# An antibody Fv against a Bacillus glutaredoxin domain

The site posed a problem of mixed chemistry: aromatic rings and exposed loop backbone lay beside charged side chains, so a binder had to cover nonpolar surface while accommodating polar groups. The target was a glutaredoxin domain-containing protein from the Bacillus cereus group.

Target sequence: MKEIILYGHDRCPYCVNAKDWLGKNSIPFMMKDTTIKENYDEYVEYKEQGVPLLIVKDLENNTEAKILGFSPDAYAKKLGK

Starting Fv: VH: EVQLVESGGGLVQPGGSLRLSCAASGFTSLFSAIHWVRQAPGKGLEWVGWIYFGVSGTDYADSVKGRFTISADTSKNTAYLQMNSLRAEDTAVYYCARSYSYKLYWGQGTLVTVSS VL: DIQMTQSPSSLSASVGDRVTITCRASQDISFLLAWYQQKPGKAPKLLIYSADRLQSGVPSRFSGSGSGTDFTLTISSLQPEDFATYYCQQDFSDRLTFGQGTKVEIK

Backbone model:
């Protein structure tokens, strides 16, 4: 079981591209808009320097991966596509 | 360490053209916007425009639209400001600034003087 | 475009004074406001981002508050090195706008 969260906002072209790629690949994910304070406060605790930030939680193995930025190849490798 | 270095400023006559460069180093991601912001002598800060590295997307302040063009070369990690049809009121220090996480990180600026 | 109005345009204060500068946005910008310090001949330096978050390396005498349309920068005990011009800036719109600046002069 994987939980997938995408931090970003609609003014960021890479965030739009990441959302589109995830949708086209039928990957369920939670969009967390960083212009909303609660989501921003979560996002800053990852201490990353930009958006989009993809968080992939493997709930079976209790592990977590971060991918900063959008790269179709990086997303495909991490998500088994 | 993020560093932004502007270059290409100088003296140019009204109606002339000048190209500024903003060389970026010390960051691991190209997924951020580069803004150009200018400051006329003794005046405040005025946003000029922005570009995202690696994708289509620019926007410009009304005061420069149609005269200025922002571009980028992602292989050189460099943004450019092409300024055409320059006017005396374009005289300013031009800064490039990197935007991420709703912060601006500024270069030192380069002076453009438009004078006869 | 979103207009940012700072008040006052200038002030004189003594070392040790508490200084407050305000910034009003022409529309709700949530928490998406930053404060910058600029000294003559230098680039602006980030002090506060996201309305109330202190940038790394900035002295704790600087603080920010507010949300929506009204924001405040406070210097709790003014130091000689705080003589500068201060700007607010909104990042709610990708078309960034700045306040007109507040010049702080040491008496």
């Amino acid at each position: 079981m994987k939980e997938i969260i995408l931090y970003g906002h609609d003014r960021c072209p890479y965030c739009v591209n990441a959302k589109d790629w995830l949708g086209k690949n039928s990957i369920p994910f939670m969009m967390k808009d960083t212009t909303i304070k609660e989501n921003y406060d979560e996002y800053v605790e990852y201490k990353e320097q930009g958006v989009p930030l993809l968080i992939v939680k493997d709930l079976e193995n209790n592990t977590e991966a971060k991918i900063l930025g959008f790269s179709p190849d990086a997303y495909a490798k991490k998500l088994g596509k | 360490e993020v560093q932004l270095v502007e270059s290409g400023g100088g003296l140019v006559q009204p109606g002339g053209s000048l190209r500024l460069s903003c060389a970026a180093s010390g960051f691991t991601s190209l997924f951020s916007a580069i803004h150009w912001v200018r400051q006329a002598p003794g005046k405040g800060l005025e946003w000029v425009g922005w570009i995202y590295f690696g994708v289509s997307g620019t926007d410009y302040a009304d005061s420069v639209k149609g005269r200025f063009t922002i571009s980028a070369d992602t292989s050189k990690n460099t943004a450019y400001l092409q300024m055409n049809s320059l006017r005396a009121e374009d005289t300013a220090v031009y800064y490039c600034a990197r935007s991420y996480s709703y912060k601006l990180y500024w270069g030192q600026g380069t002076l453009v003087t438009v004078s006869s | 475009d979103i207009q940012m109005t700072q008040s006052p345009s200038s002030l004189s204060a003594s070392v040790g004074d508490r200084v407050t500068i305000t910034c009003r946005a022409s529309q709700d910008i949530s928490f998406l406001l930053a404060w910058y310090q600029q000294k003559p001949g230098k680039a602006p330096k980030l002090l506060i981002y996201s309305a109330d978050r202190l940038q790394s390396g900035v002295p704790s005498r600087f603080s920010g508050s507010g949300s929506g349309t009204d924001f405040t920068l406070t210097i709790s005990s003014l130091q000689p090195e705080d003589f500068a011009t201060y700007y607010c800036q909104q990042d709610f719109s990708d078309r960034l706008t700045f306040g007109q600046g507040t010049k702080v002069e040491i008496k």

All structures were computed, and effects on binding were inferred from those models without any measurement. Numbering runs sequentially along each chain, with no antibody scheme applied. Residues marked heavy or light belong to the binder. Each candidate was built on, and compared with, the working design, the best one up to that point.

## Aromatic contacts and their neighbors

The first candidate, with aspartate in place of heavy Tyr102, was predicted to destabilize the complex. The tyrosine, in CDR-H3, had packed against target His9, Thr34 and Tyr40 and hydrogen-bonded to Thr34. The variant could not be placed reliably, but a short, charged side chain probably covered this surface poorly.

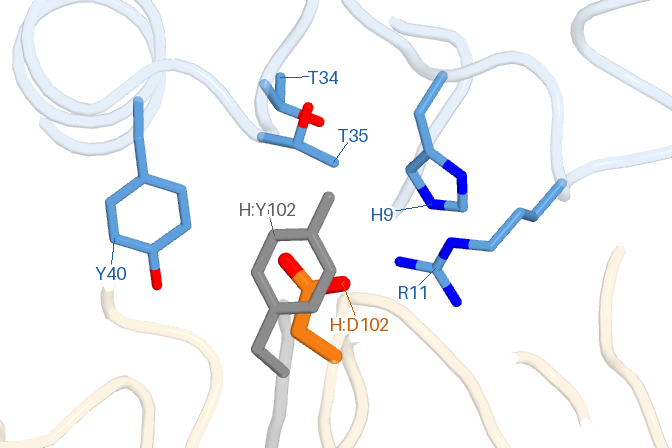
Aspartate in place of heavy Tyr102 near target His9, Thr34 and Tyr40, with the old side chain gray, the new one orange and target residues blue. In every panel, a dashed line is a polar contact in that particular model; the description keeps to bonds found in a majority of the models.

Leucine in place of light Phe31 was expected to reduce affinity. This CDR-L1 ring had rested on target Thr35, Lys37 and Tyr40. Leucine's position was uncertain, though the result suggested that hydrophobicity alone could not replace a broad, flat face.

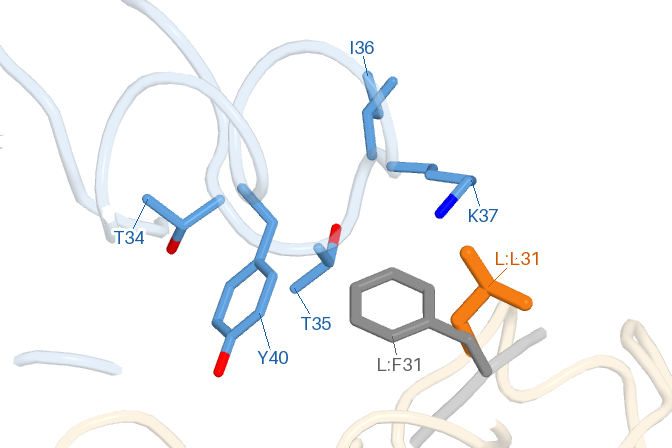
Leucine in place of light Phe31, beside target Thr35, Lys37 and Tyr40.

With lysine in place of heavy Ser29, serine in place of heavy Tyr52 and phenylalanine in place of light Tyr49, predicted affinity decreased. Heavy Tyr52 in CDR-H2 had covered target Cys12, Pro13 and Tyr14, whereas heavy Ser29 had no persistent contact and the light framework tyrosine only grazed target Tyr40. Losing the CDR-H2 ring was a plausible cause, unconfirmed because the substitutions came together and gave no dependable model.

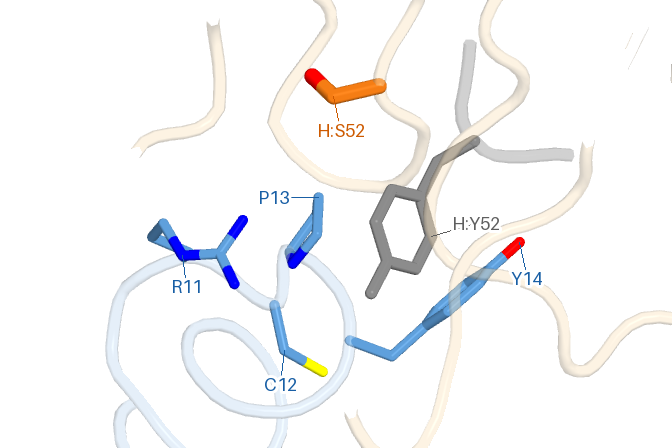
Serine in place of heavy Tyr52, beside target Cys12, Pro13 and Tyr14.

A candidate combining tryptophan in place of heavy Arg98, valine in place of light Phe31 and asparagine in place of light Asp91 was predicted to destabilize the complex. Heavy Arg98 had only brushed target Gln49, but light Asp91 in CDR-L3 had held target Arg11 through a salt bridge and a backbone hydrogen bond. The new contacts were unresolved; removing that charge and shrinking light Phe31 could both have contributed.

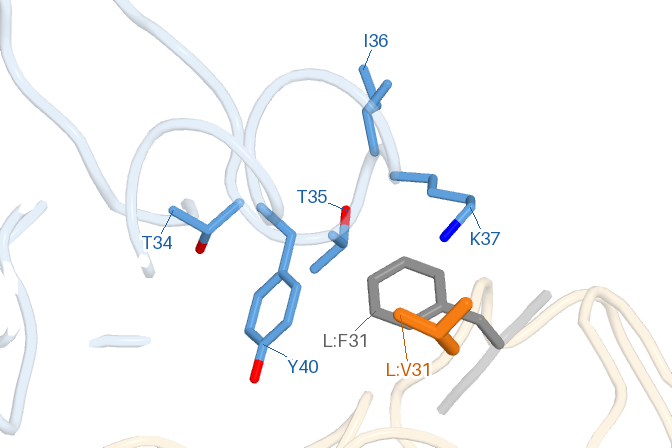
Valine in place of light Phe31, near target Thr35, Lys37 and Tyr40.

Predicted affinity decreased sharply with tyrosine in place of heavy Phe31, arginine in place of heavy Ser101 and isoleucine in place of light Phe31. Heavy Phe31 in CDR-H1 had packed on target Tyr14, Gly69 and Phe70, while heavy Ser101 hydrogen-bonded to target Tyr43 and, through backbone, to Tyr40. No trustworthy arrangement emerged. A long cation may have fitted badly there, and the light-chain ring was again missing.

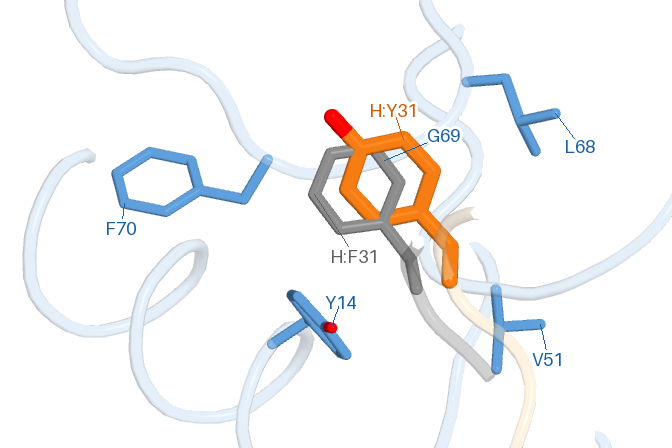
Tyrosine in place of heavy Phe31, near target Tyr14, Gly69 and Phe70.

Glutamate in place of heavy Tyr102 was expected to reduce affinity. Its placement was unclear, but the extra length over aspartate apparently did not make up for the ring against target His9, Thr34 and Tyr40.

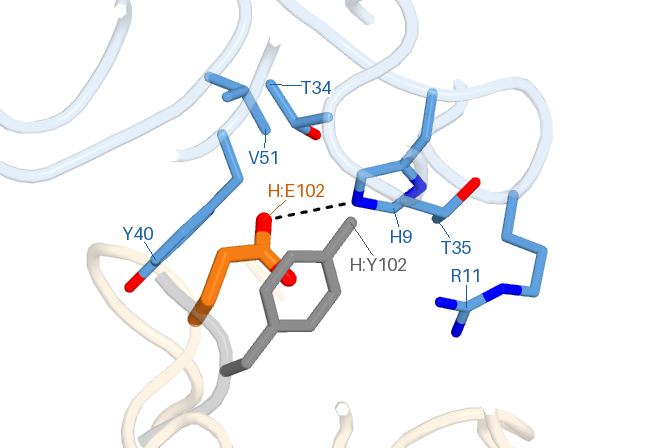
Glutamate in place of heavy Tyr102, near target His9, Thr34 and Tyr40.

## The CDR-H2 face and the light-chain flank

Isoleucine in place of heavy Val55, aspartate in place of light Phe31 and glutamate in place of light Asp52 were together predicted to destabilize the complex strongly. The valine had packed on target Pro13 and Tyr14, and light Asp52 had formed a salt bridge with target Lys37. Exchanging a ring for a carboxylate was the most drastic change chemically, but the doubtful model could not apportion the loss.

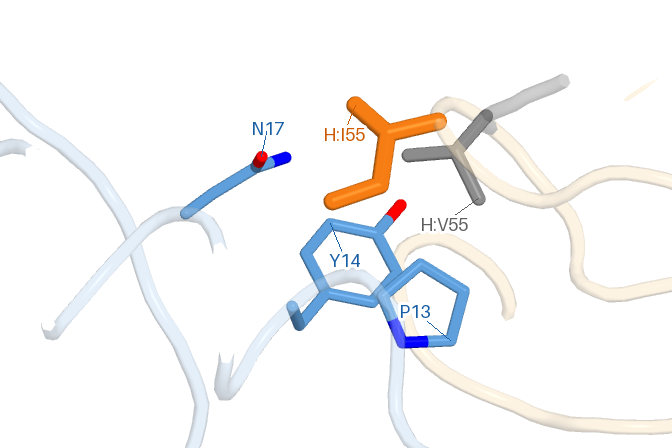
Isoleucine in place of heavy Val55, laid onto the earlier design's pose beside target Pro13, Tyr14 and Asn17.

For histidine in place of heavy Tyr52, predicted affinity decreased. Although its contacts could not be established, the smaller, more polar ring probably covered target Cys12, Pro13 and Tyr14 less well than tyrosine had.

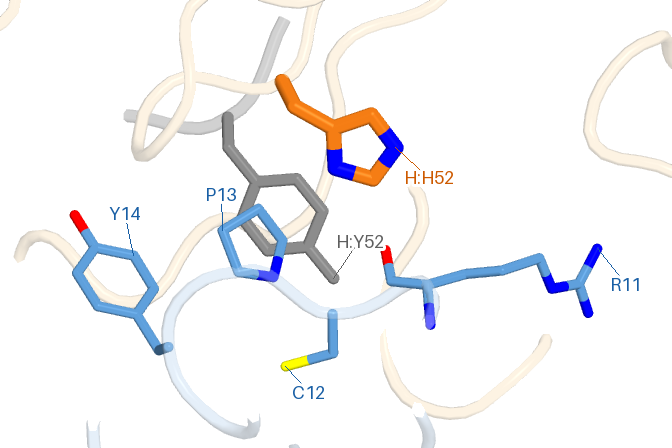
Histidine in place of heavy Tyr52, next to target Cys12, Pro13 and Tyr14.

## The heavy-chain loops

Phenylalanine in place of both heavy Ser101 and heavy Tyr102, with asparagine in place of light Asp94, left predicted affinity about the same. Heavy Phe101 traded the serine's hydrogen bonds for packing on target Thr34, Tyr40, Tyr43 and Val51. Heavy Phe102 kept target His9 and Tyr40 but lost Thr34, and light Asn94 still lay against target Arg11. Heavy Tyr100 gained packing on target Gly50 and hydrogen bonds to the Gln49 and Gly50 backbone. Gains and losses seemed to cancel, and the candidate was not kept.

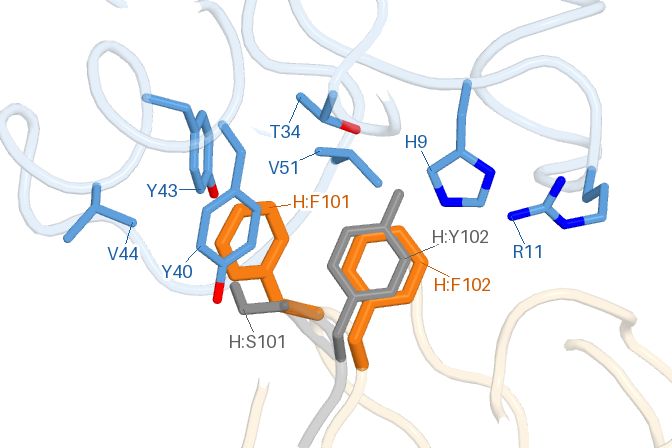
Phenylalanine in place of heavy Ser101 and Tyr102, among target His9, Thr34, Tyr40, Tyr43 and Val51.

Little change in affinity was expected from methionine in place of heavy Phe53, phenylalanine in place of heavy Tyr100 and glutamate in place of light Gln55. The methionine preserved a backbone hydrogen bond to target Tyr14, and light position 55 still had no lasting contact. Heavy Phe100 extended its packing from target Gln49 to Glu48 and Gly50, and heavy Arg98 bonded to the Gln49 backbone. These additions brought no evident benefit, so the working design stood.

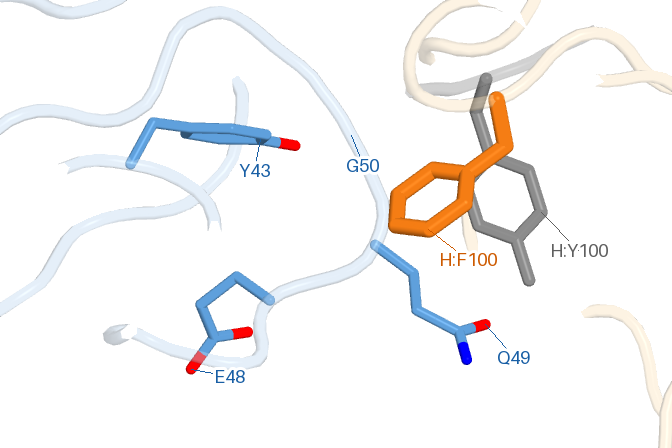
Phenylalanine in place of heavy Tyr100, beside target Glu48, Gln49 and Gly50.

Aspartate in place of heavy Phe53 was predicted to destabilize the complex. The original backbone hydrogen bond to target Tyr14 did not explain this, and the variant's geometry was uncertain. Since methionine had been tolerated in combination, the position may have preferred an uncharged, nonpolar side chain.

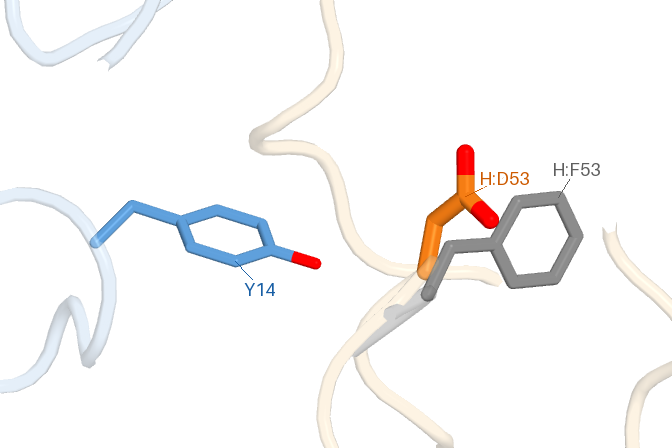
Aspartate in place of heavy Phe53, next to target Tyr14.

A candidate with phenylalanine in place of heavy Leu30, tyrosine in place of heavy Phe31 and leucine in place of heavy Tyr100 had essentially unchanged predicted affinity. Heavy Phe30 reached target Leu68, where the leucine had merely skimmed Tyr14. Heavy Tyr31 kept target Tyr14 and Gly69 but lost Phe70, and heavy Leu100 still packed on target Gln49. Heavy Ser101 gained a hydrogen bond to the target Gly50 backbone as heavy Tyr52 lost touch with target Tyr14. This apparently even exchange was not adopted.

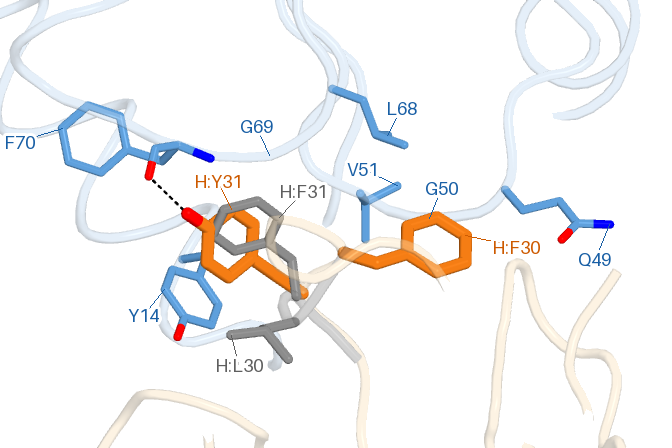
Tyrosine in place of heavy Phe31 and phenylalanine in place of heavy Leu30, near target Tyr14, Leu68, Gly69 and Phe70.

## CDR-H3 and the adjoining light chain

Arginine in place of heavy Tyr102, leucine in place of light Asp91 and glutamate in place of light Asp94 were jointly expected to reduce affinity. The model was too uncertain to show new contacts. The candidate gave up both the ring against target Tyr40 and the aspartate paired with target Arg11, and either loss might have mattered.

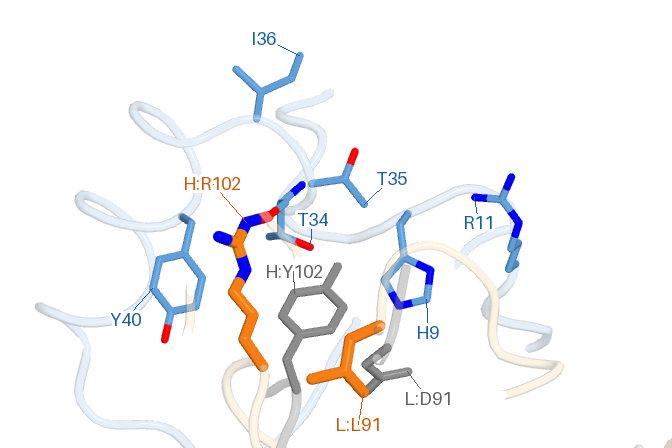
Arginine in place of heavy Tyr102 and leucine in place of light Asp91, near target His9, Arg11, Thr34 and Tyr40.

Proline in place of heavy Ser101 was predicted to stabilize the complex strongly. It surrendered the hydrogen bond to target Tyr43, retained the backbone bond to Tyr40 and packed on Gly50 and Val51. Heavy Arg98 now hydrogen-bonded to the target Gln49 backbone, heavy Tyr102 gained a backbone bond to target Tyr40, and light Arg53 formed a salt bridge with target Glu45, although light Ser50 lost its bond to target Tyr40. Proline restricts backbone rotation, so it may have held CDR-H3 in a suitable shape while adding compact nonpolar surface. This candidate became the working design.

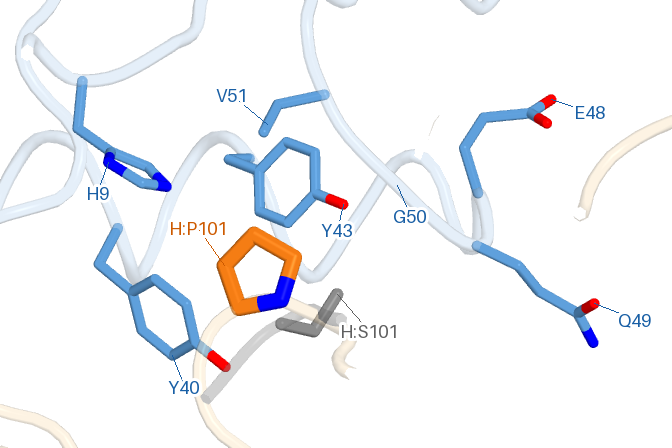
Proline in place of heavy Ser101, among target Tyr40, Tyr43, Gly50 and Val51.

On that background, predicted affinity increased with leucine in place of heavy Tyr100, phenylalanine in place of heavy Tyr102 and arginine in place of heavy Lys103. The leucine kept the contact with target Gln49. The phenylalanine lost the tyrosine's hydrogen bonds but packed on target Thr35 as well as His9, Thr34 and Tyr40, suggesting that the ring mattered more than the hydroxyl. The arginine lightly touched target Tyr40, where lysine had made no regular contact. Light Ser50 gained a hydrogen bond to target Lys37, and light Arg53 no longer sat near that like charge. No substitution could be credited alone, and all three were carried forward.

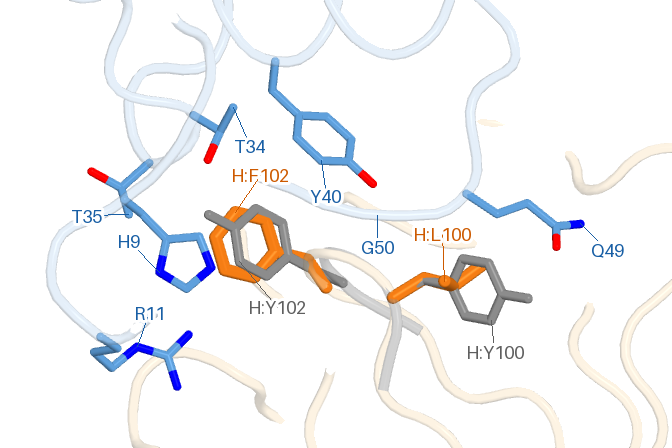
Phenylalanine in place of heavy Tyr102 and leucine in place of heavy Tyr100, near target His9, Thr34, Thr35, Tyr40 and Gln49.

Arginine in place of light Phe31, tyrosine in place of light Arg53 and threonine in place of light Ser93 were expected to reduce affinity greatly. Light Phe31 had spanned target Thr35, Ile36, Lys37 and Tyr40; the arginine touched only Lys37, bringing positive charges together. Light Tyr53 packed on target Tyr40 and hydrogen-bonded to Asp41, but forfeited the salt bridges to Asp41 and Glu45 and the packing on Val44. Light Ser50 also lost its bonds to target Lys37. A backbone bond from light Thr93 to target Arg11, which serine had scarcely reached, apparently could not compensate, and the candidate was set aside.

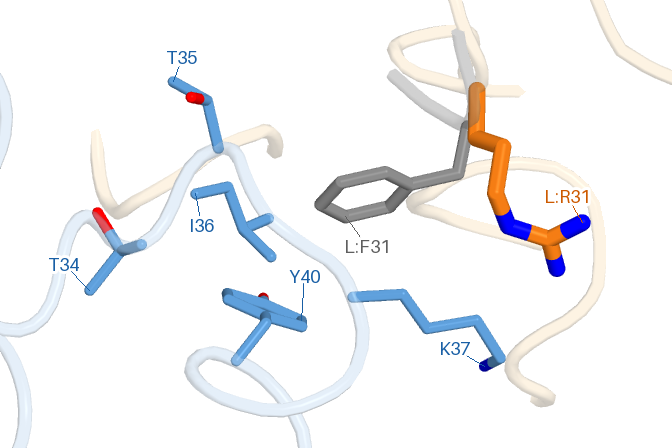
Arginine in place of light Phe31, beside target Thr35, Ile36, Lys37 and Tyr40.

## What the target wants from a binder

The best design differed from the start only in CDR-H3, with heavy Leu100, Pro101, Phe102 and Arg103. Its predicted affinity was much higher, although the modelled interface was only moderately confident.

Final Fv: VH: EVQLVESGGGLVQPGGSLRLSCAASGFTSLFSAIHWVRQAPGKGLEWVGWIYFGVSGTDYADSVKGRFTISADTSKNTAYLQMNSLRAEDTAVYYCARSLPFRLYWGQGTLVTVSS VL: DIQMTQSPSSLSASVGDRVTITCRASQDISFLLAWYQQKPGKAPKLLIYSADRLQSGVPSRFSGSGSGTDFTLTISSLQPEDFATYYCQQDFSDRLTFGQGTKVEIK

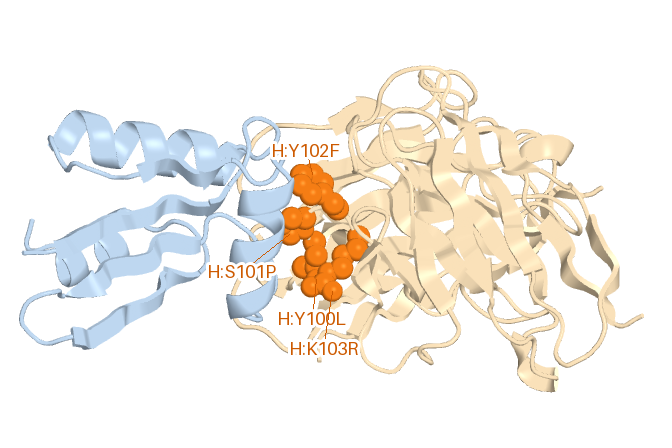
The whole final complex, with the target pale blue, the binder pale orange and side chains that differ from the start as orange spheres.

The predictions favored proline at heavy 101, against target Tyr43, Gly50 and Val51, followed by an aromatic ring at heavy 102 over target His9, Thr34 and Tyr40. They also favored keeping light Phe31 across target Thr35, Ile36, Lys37 and Tyr40, and heavy Tyr52 on target Cys12, Pro13 and Tyr14. Heavy Phe31 and Val55 completed the cover around target Tyr14, while heavy 100 appeared to accept either a ring or leucine.

Around this packing, the models favored complementary charges: light Asp91 and Asp94 for target Arg11, light Asp52 for target Lys37, and light Arg53 for target Asp41 and Glu45, though none was tested alone. They argued against acidic side chains at heavy 53 or 102, against smaller replacements for heavy Tyr52 or light Phe31 and, less directly, against positive charge beside target Lys37.